Interviewer: What is the target, and where does the binder sit?

Designer: It is a DUF1064 domain-containing protein from Bifidobacterium, possibly just one domain. A helical minibinder lies against a mostly helical site that mixes hydrophobic and charged side chains. All structures and effects here are computed, not measured, with each effect resting on a prediction model's assessment of the interface.

Interviewer: The target sequence is MDVKANYSSTVQHQKAEADRQRERGDDRLYISILRGKARNLMYRQNWQEVSLPEIVERFAPRASPIVKGNKIHYRSLDGAIDVLVDIGGGYLRIQDLKHSTRKRPEYLDLSGHNPRYVIVSGKKVRVLPPEQYNPITHFRIKHMLQIESPKHKS

The starting binder is MKTLEEIMEGMTKQELNEFLAFLEIVEEKVPKAESAEDLERIADEVLDKFPDLDLAYELAQAFAVEYPGIFYSAEERELFVEAFRKAVKRRQQ

Predicted complex (target, then binder):
């Protein structure tokens, strides 16, 4: 599956779906998209830019995308990693599924390591505060223009 | 009037952080509100974190227009906006 083409069409589809849901009185998807955009506007200058196809190939090769509201999940086949895209924000994180819980998700840097903690004598020791951890675990998705105009029907 | 998206485009980084707090407070507490008094407490909680009172009121108005589904009724939506108007007015006196 072409990750670039799938991403672009999914973004358009979910934004349109948010508008359709609002017409029916359900604002939840639109609020989620808006939160993502706010985070992008607030923090984007702090985040490294990445190519989504390259990240998916490296961390979750051959993953089929799963769309859930404002999120696209590219889960590795071994179940260890989720490359998690925020549609409204145009950014991704790399979630360590083996060490995440519902209440405490754990994210990776581009080296594939969790920079929040180091293990000392069998115990986690917090290494980075949020203001240092967050910028190296969020990644801005590089905008990729098609050769043909956006007027194309996809 | 401006949409929430249009208002956001003009915000500073600090204002965007305050707006995220606005969304967090309102999404958590408005569905649980049982009275006009609850909505007034919500408005006060938001405004405690939002020094630009005119911007905060503009956001409350736009939010109520764009997110009607969070409210039980049109009456609750009107009370929400009124709670913000009152809280802003008290802080300006």
């Amino acid at each position: 599956m072409d990750v670039k083409a799938n991403y672009s069409s999914t973004v358009q589809h979910q934004k349109a779906e948010a508008d359709r849901q609002r017409e029916r009185g359900d604002d939840r998807l639109y609020i989620s998209i808006l939160r993502g955009k706010a985070r992008n506007l607030m923090y984007r200058q702090n985040w490294q830019e990445v190519s989504l196809p390259e990240i998916v190939e490296r961390f979750a090769p051959r993953a089929s995308p799963i769309v859930k509201g404002n999120k696209i999940h590219y889960r590795s086949l071994d179940g260890a990693i989720d490359v998690l895209v925020d549609i409204g924000g145009g950014y991704l994180r790399i979630q360590d599924l083996k060490h995440s819980t519902r209440k405490r998700p754990e994210y990776l840097d581009l080296s594939g390591h969790n920079p929040r903690y180091v293990i000392v004598s069998g115990k986690k020791v917090r290494v980075l505060p949020p203001e240092q951890y967050n910028p190296i675990t969020h990644f801005r998705i590089k905008h990729m223009l098609q050769i043909e105009s956006p007027k194309h029907k996809s | 009037m401006k949409t929430l998206e249009e208002i956001m485009e003009g915000m500073t980084k600090q204002e965007l952080n305050e707006f995220l707090a606005f969304l967090e407070i309102v999404e958590e507490k408005v569905p649980k509100a049982e009275s006009a008094e609850d909505l007034e407490r919500i408005a006060d909680e938001v405004l405690d974190k939002f020094p630009d009172l005119d911007l905060a009121y503009e956001l409350a108005q736009a939010f109520a227009v764009e997110y009607p589904g969070i409210f039980y009724s049109a009456e609750e939506r009107e009370l929400f906006v009124e709670a913000f108007r009152k809280a802003v007015k008290r802080r300006q006196q």

Calling the best design so far the template, what does E5M do?

Designer: Binder Glu5, in the first helix, packs against target Lys37 and forms a salt bridge with it. The variant scores above the start and becomes the template. Met5 touches both Lys37 and target Leu34. The added hydrophobic packing apparently outweighs losing the Lys37 salt bridges from both Glu5 and binder Glu9.

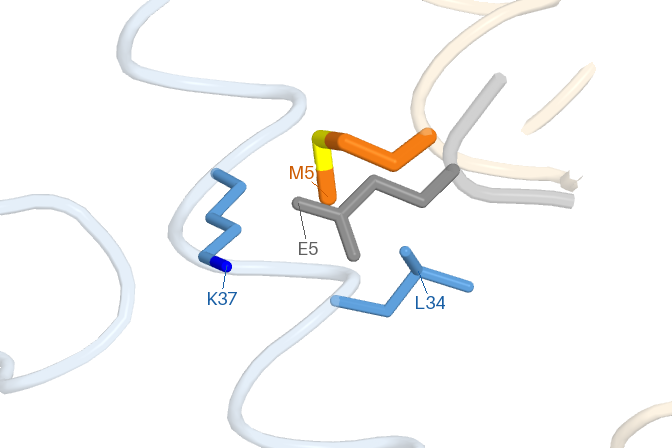
E5M beside target Leu34 and Lys37, with the old side chain gray, the new one orange and target residues blue. These views use one predicted model apiece and draw its polar contacts as dashes; a bond that most other predictions lack is treated as absent in the text.

Interviewer: And E24D?

Designer: Glu24, in the binder's second helix, only grazes target Arg35. Aspartate outperforms it in silico and is kept. Asp24 forms a salt bridge with Arg35, and binder Leu23 gains a backbone hydrogen bond to that arginine. The shorter side chain probably places its charge better.

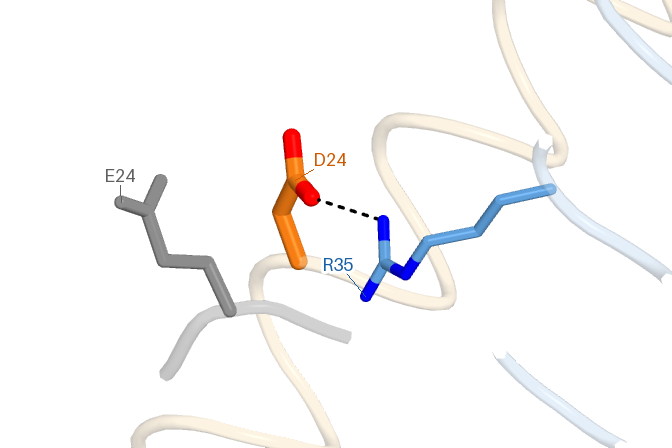
E24D with target Arg35.

Interviewer: What about L16I, in the same helix?

Designer: Leu16 nestles against target Ala38, Leu41 and Met42. This variant scores below the template and is dropped. Isoleucine touches the same residues, and binder Phe19 picks up Leu34, but binder Lys13 loses target Tyr43 and the Leu23 hydrogen bond disappears. Branching near the backbone may disturb how the helix sits.

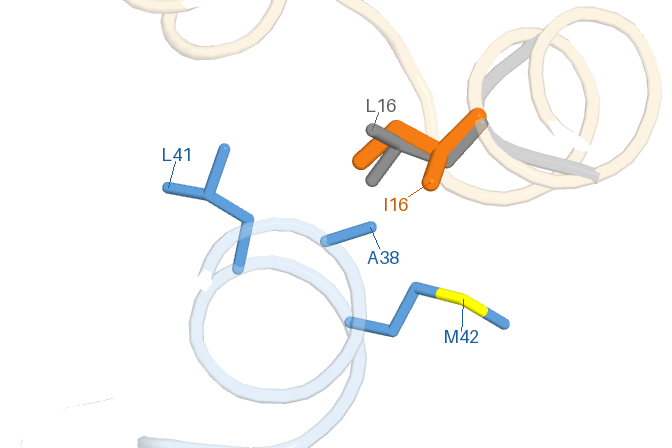
L16I near target Ala38, Leu41 and Met42, with the old binder overlaid on the new pose.

Interviewer: How does L4T+L23W fare?

Designer: Binder Leu4 rests on target Leu34, while Leu23 packs and hydrogen-bonds with Arg35. The pair falls far below the template, with no reliable placement of the binder. Threonine may offer too little hydrophobic surface, or tryptophan too much bulk, but their effects cannot be separated.

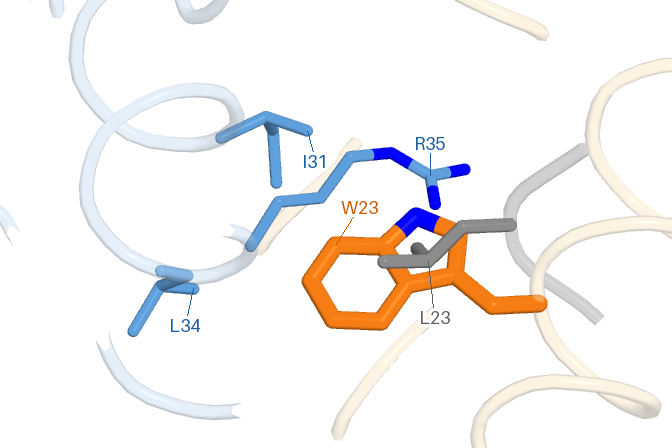
The L23W substitution with target Ile31, Leu34 and Arg35.

Interviewer: And L16Y?

Designer: This replaces the leucine lying against Ala38, Leu41 and Met42. It underperforms badly in silico, yielding no trustworthy pose. Tyrosine is probably too large, and together with the isoleucine result this suggests a spot that is particular about shape.

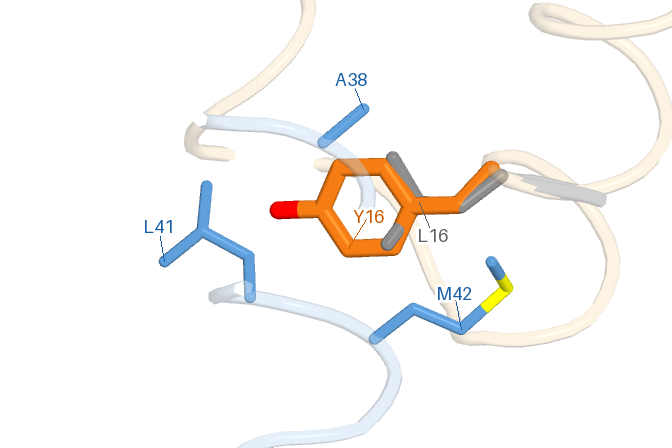
L16Y with target Ala38, Leu41 and Met42.

Interviewer: What happens with L20A?

Designer: Binder Leu20 spans target Arg35, Ala38 and Met42. Alanine scores far below the template, and the prediction cannot place the binder with confidence. A methyl group likely leaves a gap in the middle of the interface.

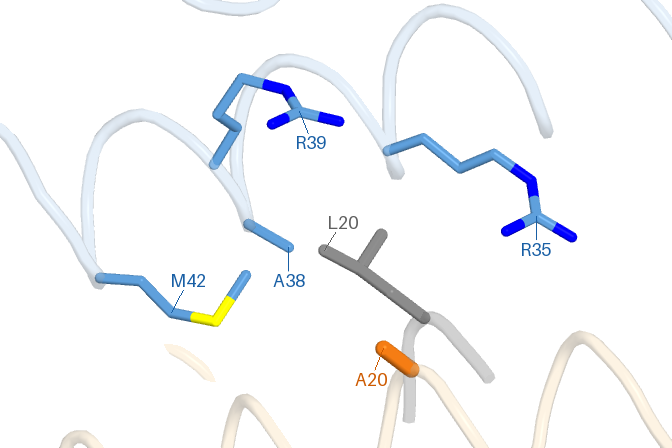
L20A with target Arg35, Ala38, Arg39 and Met42.

Interviewer: What about L4F?

Designer: Leu4 leans on target Leu34. The variant scores about level with the template, so leucine stays. Phe4 keeps that contact while the pose shifts. Binder Phe19 reaches Ala38, Phe63 reaches Ile31, and Glu66 trades its hydrogen bond with target Tyr30 for a backbone one with Arg22. Met5 loses Leu34, and the gains and losses seem to cancel.

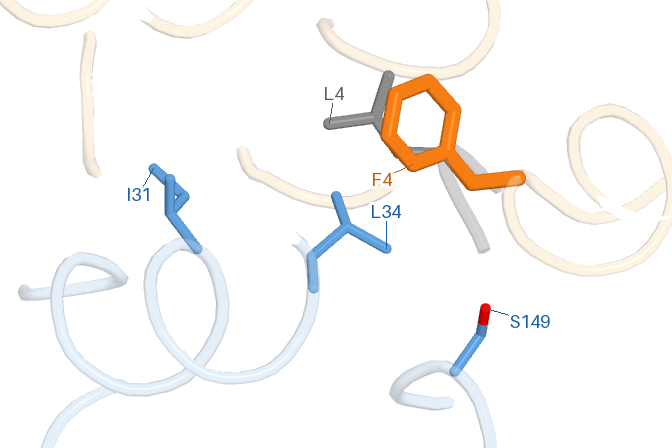
L4F with target Ile31, Leu34 and Ser149.

Interviewer: And M8I?

Designer: Met8, in the binder's first helix, touches target Leu34, Lys37, Ala38 and Leu41. Isoleucine scores above it, giving a new template. Ile8 gives up Leu34 but keeps the others, and the pose shifts, with Phe19 meeting Ala38. A compact side chain may let the helices settle more snugly.

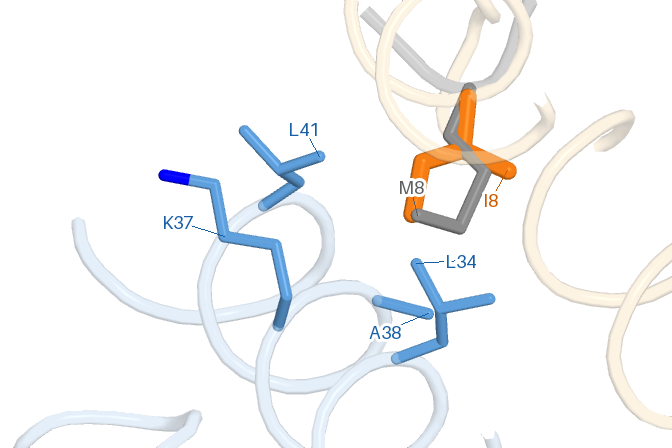
M8I with target Leu34, Lys37, Ala38 and Leu41.

Interviewer: What does E66W do?

Designer: Glu66, in the binder's fourth helix, packs against target Tyr30 and hydrogen-bonds to it. Tryptophan underperforms the template in silico. It packs on Tyr30 and Arg22 without that hydrogen bond, and its large ring may fit awkwardly.

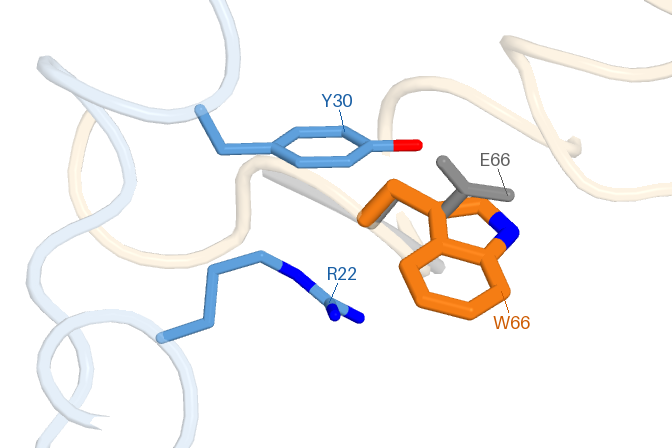
E66W with target Arg22 and Tyr30.

Interviewer: And I70R?

Designer: Ile70, in a binder loop, has no consistent target contact. The variant lands far below the template. Arg70 does form a salt bridge with target Asp27, but binder Gly69 loses its backbone hydrogen bond to Asp27, and Leu23 leaves Ile31. Despite some new packing nearby, the charge pair may come at the cost of the loop's fit.

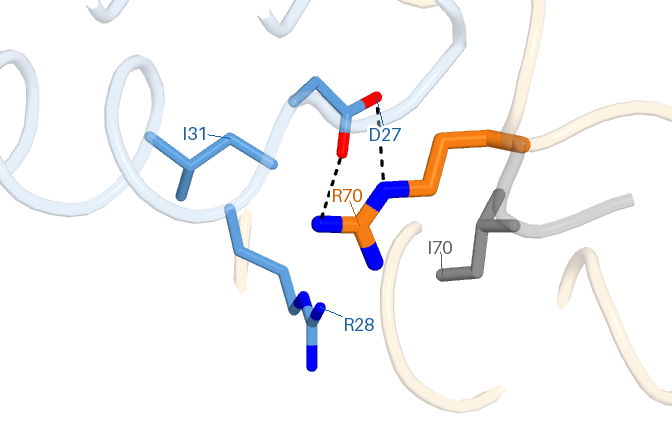
I70R with target Asp27, Arg28 and Ile31.

Interviewer: How about N17D+Y67M?

Designer: Binder Asn17 touches target Met42, and the loop's Tyr67 lies on Asp27 and Ile31. Together the substitutions outperform the template in silico, and both carry forward. Asp17 still touches Met42, while Met67 adds Tyr30 to the tyrosine's contacts. Ile70 gains a backbone hydrogen bond to Asp27 and binder Glu27 meets Ile31, though Ile8 loses Ala38 and Leu23 loses Ile31. Flexible methionine may seat the loop better, but neither substitution can be credited alone.

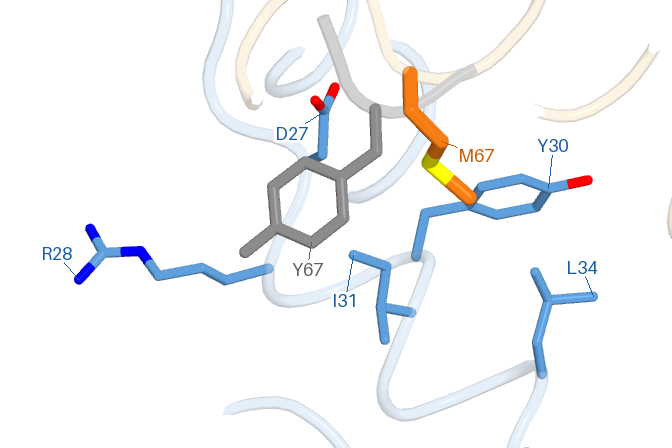
The Y67M substitution with target Asp27, Arg28, Tyr30, Ile31 and Leu34.

Interviewer: What about E66K?

Designer: In this template, Glu66 hydrogen-bonds to Tyr30 and makes a backbone hydrogen bond with Arg22. Lysine scores far below it. Both bonds vanish, and Lys66 merely brushes Arg22 and Asp27. A positive charge beside the target's arginine is plausibly unfavorable.

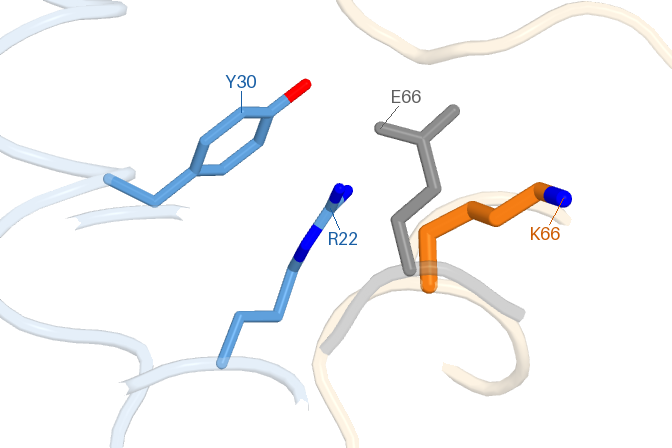
E66K with target Arg22 and Tyr30.

Interviewer: And D17L?

Designer: Asp17 rests against target Met42. Leucine scores roughly the same, so aspartate remains. Leu17 holds that contact and Leu20 regains Met42, which suggests this position needs no charge and gains little from extra hydrophobicity.

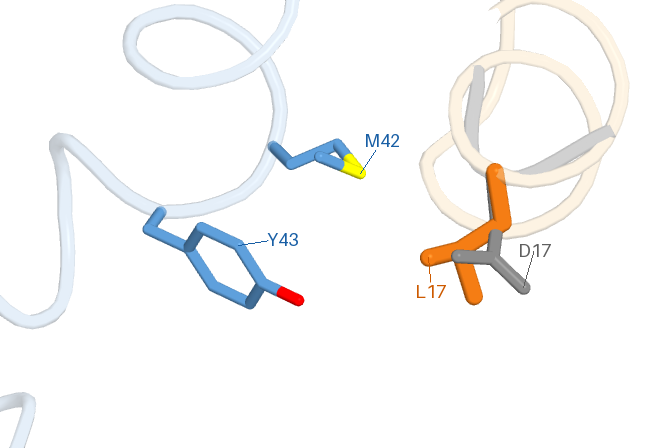
D17L with target Met42 and Tyr43.

Interviewer: What comes of K13R+L16I?

Designer: Binder Lys13 packs on target Met42 and Tyr43, and Leu16 on Ala38, Leu41 and Met42. The combination underperforms by a wide margin in silico. Arg13 touches Met42 and hydrogen-bonds to its backbone but loses Tyr43, while Ile16 keeps the leucine's partners. L16I was already unfavorable on an earlier template, so arginine's share is uncertain.

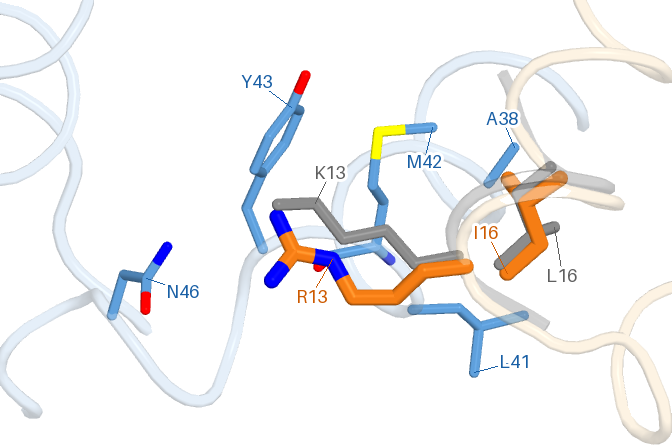
K13R+L16I with target Ala38, Leu41, Met42, Tyr43 and Asn46.

Interviewer: And E66F?

Designer: That removes the glutamate bonded to Arg22 and Tyr30. The variant scores on a par with the template and is not adopted. Phe66 packs on Tyr30, Met5 reaches Tyr30 and Ile33, and Ile8 recovers Ala38. Packing may replace the hydrogen bonds here, although the contacts don't fully explain why tryptophan fares worse.

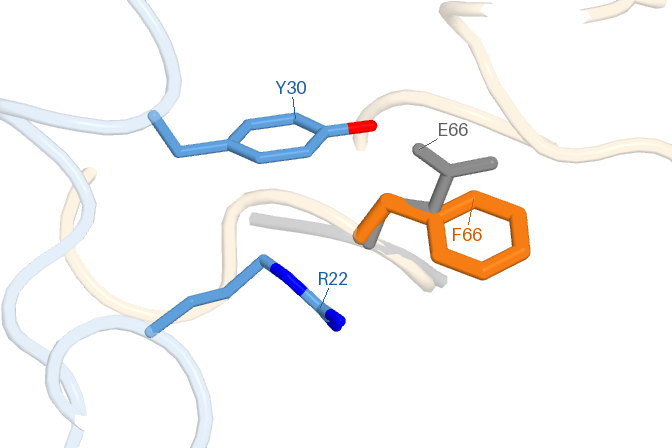
E66F with target Arg22 and Tyr30.

Interviewer: What about M67A+I70L?

Designer: Met67 covers target Asp27, Tyr30 and Ile31, and Ile70 has a backbone hydrogen bond to Asp27. The pair scores about even with the template, which stands. Ala67 touches only Asp27, Leu70 preserves the bond, and binder Leu23 and Phe63 move onto Ile31, perhaps compensating for the missing methionine.

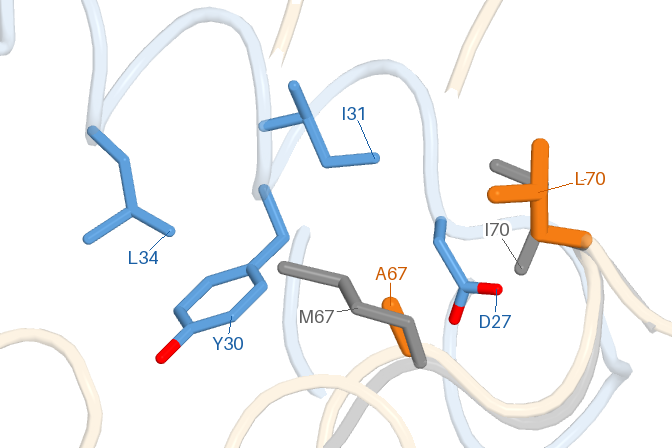
M67A+I70L with target Asp27, Tyr30, Ile31 and Leu34.

Interviewer: Which design is best overall?

Designer: The one carrying E5M+M8I+N17D+E24D+Y67M, which scores far above the start and has a confidently predicted interface. Its sequence is MKTLMEIIEGMTKQELDEFLAFLDIVEEKVPKAESAEDLERIADEVLDKFPDLDLAYELAQAFAVEMPGIFYSAEERELFVEAFRKAVKRRQQ

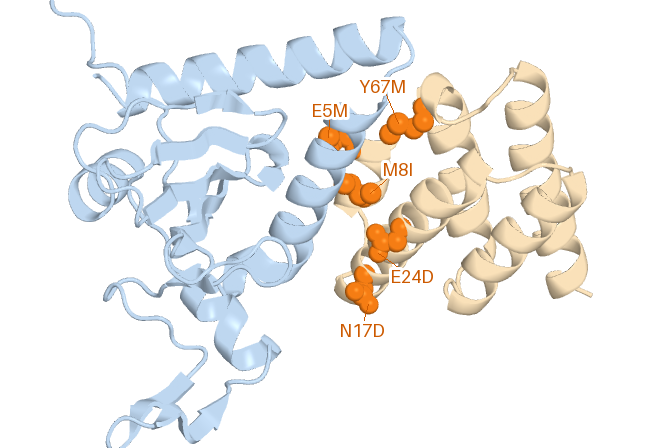
The final complex, with the target pale blue, the binder pale orange and side chains that differ from the start as orange spheres.

Interviewer: So what does this target want from a binder?

Designer: The predictions favor well-fitted hydrophobic side chains along the target's Leu34, Lys37, Ala38, Leu41 and Met42. That means methionine at binder position 5, isoleucine at 8, leucine or phenylalanine at 4, and above all leucine at 16 and 20. Target Arg35 suits acidic partners, binder Asp24 and Glu27, with Leu23 packed alongside. Near target Tyr30, position 66 takes glutamate or phenylalanine, and the following loop does well when its backbone hydrogen-bonds to Asp27. Position 17 is tolerant, and Met67 appears replaceable, at least alongside Leu70.

They disfavor isoleucine or tyrosine at 16, alanine at 20, lysine or tryptophan at 66, arginine at 70, and the pairs L4T+L23W and K13R+L16I. A new salt bridge or hydrogen bond does not guarantee better predicted binding, so check what the neighboring residues give up for it.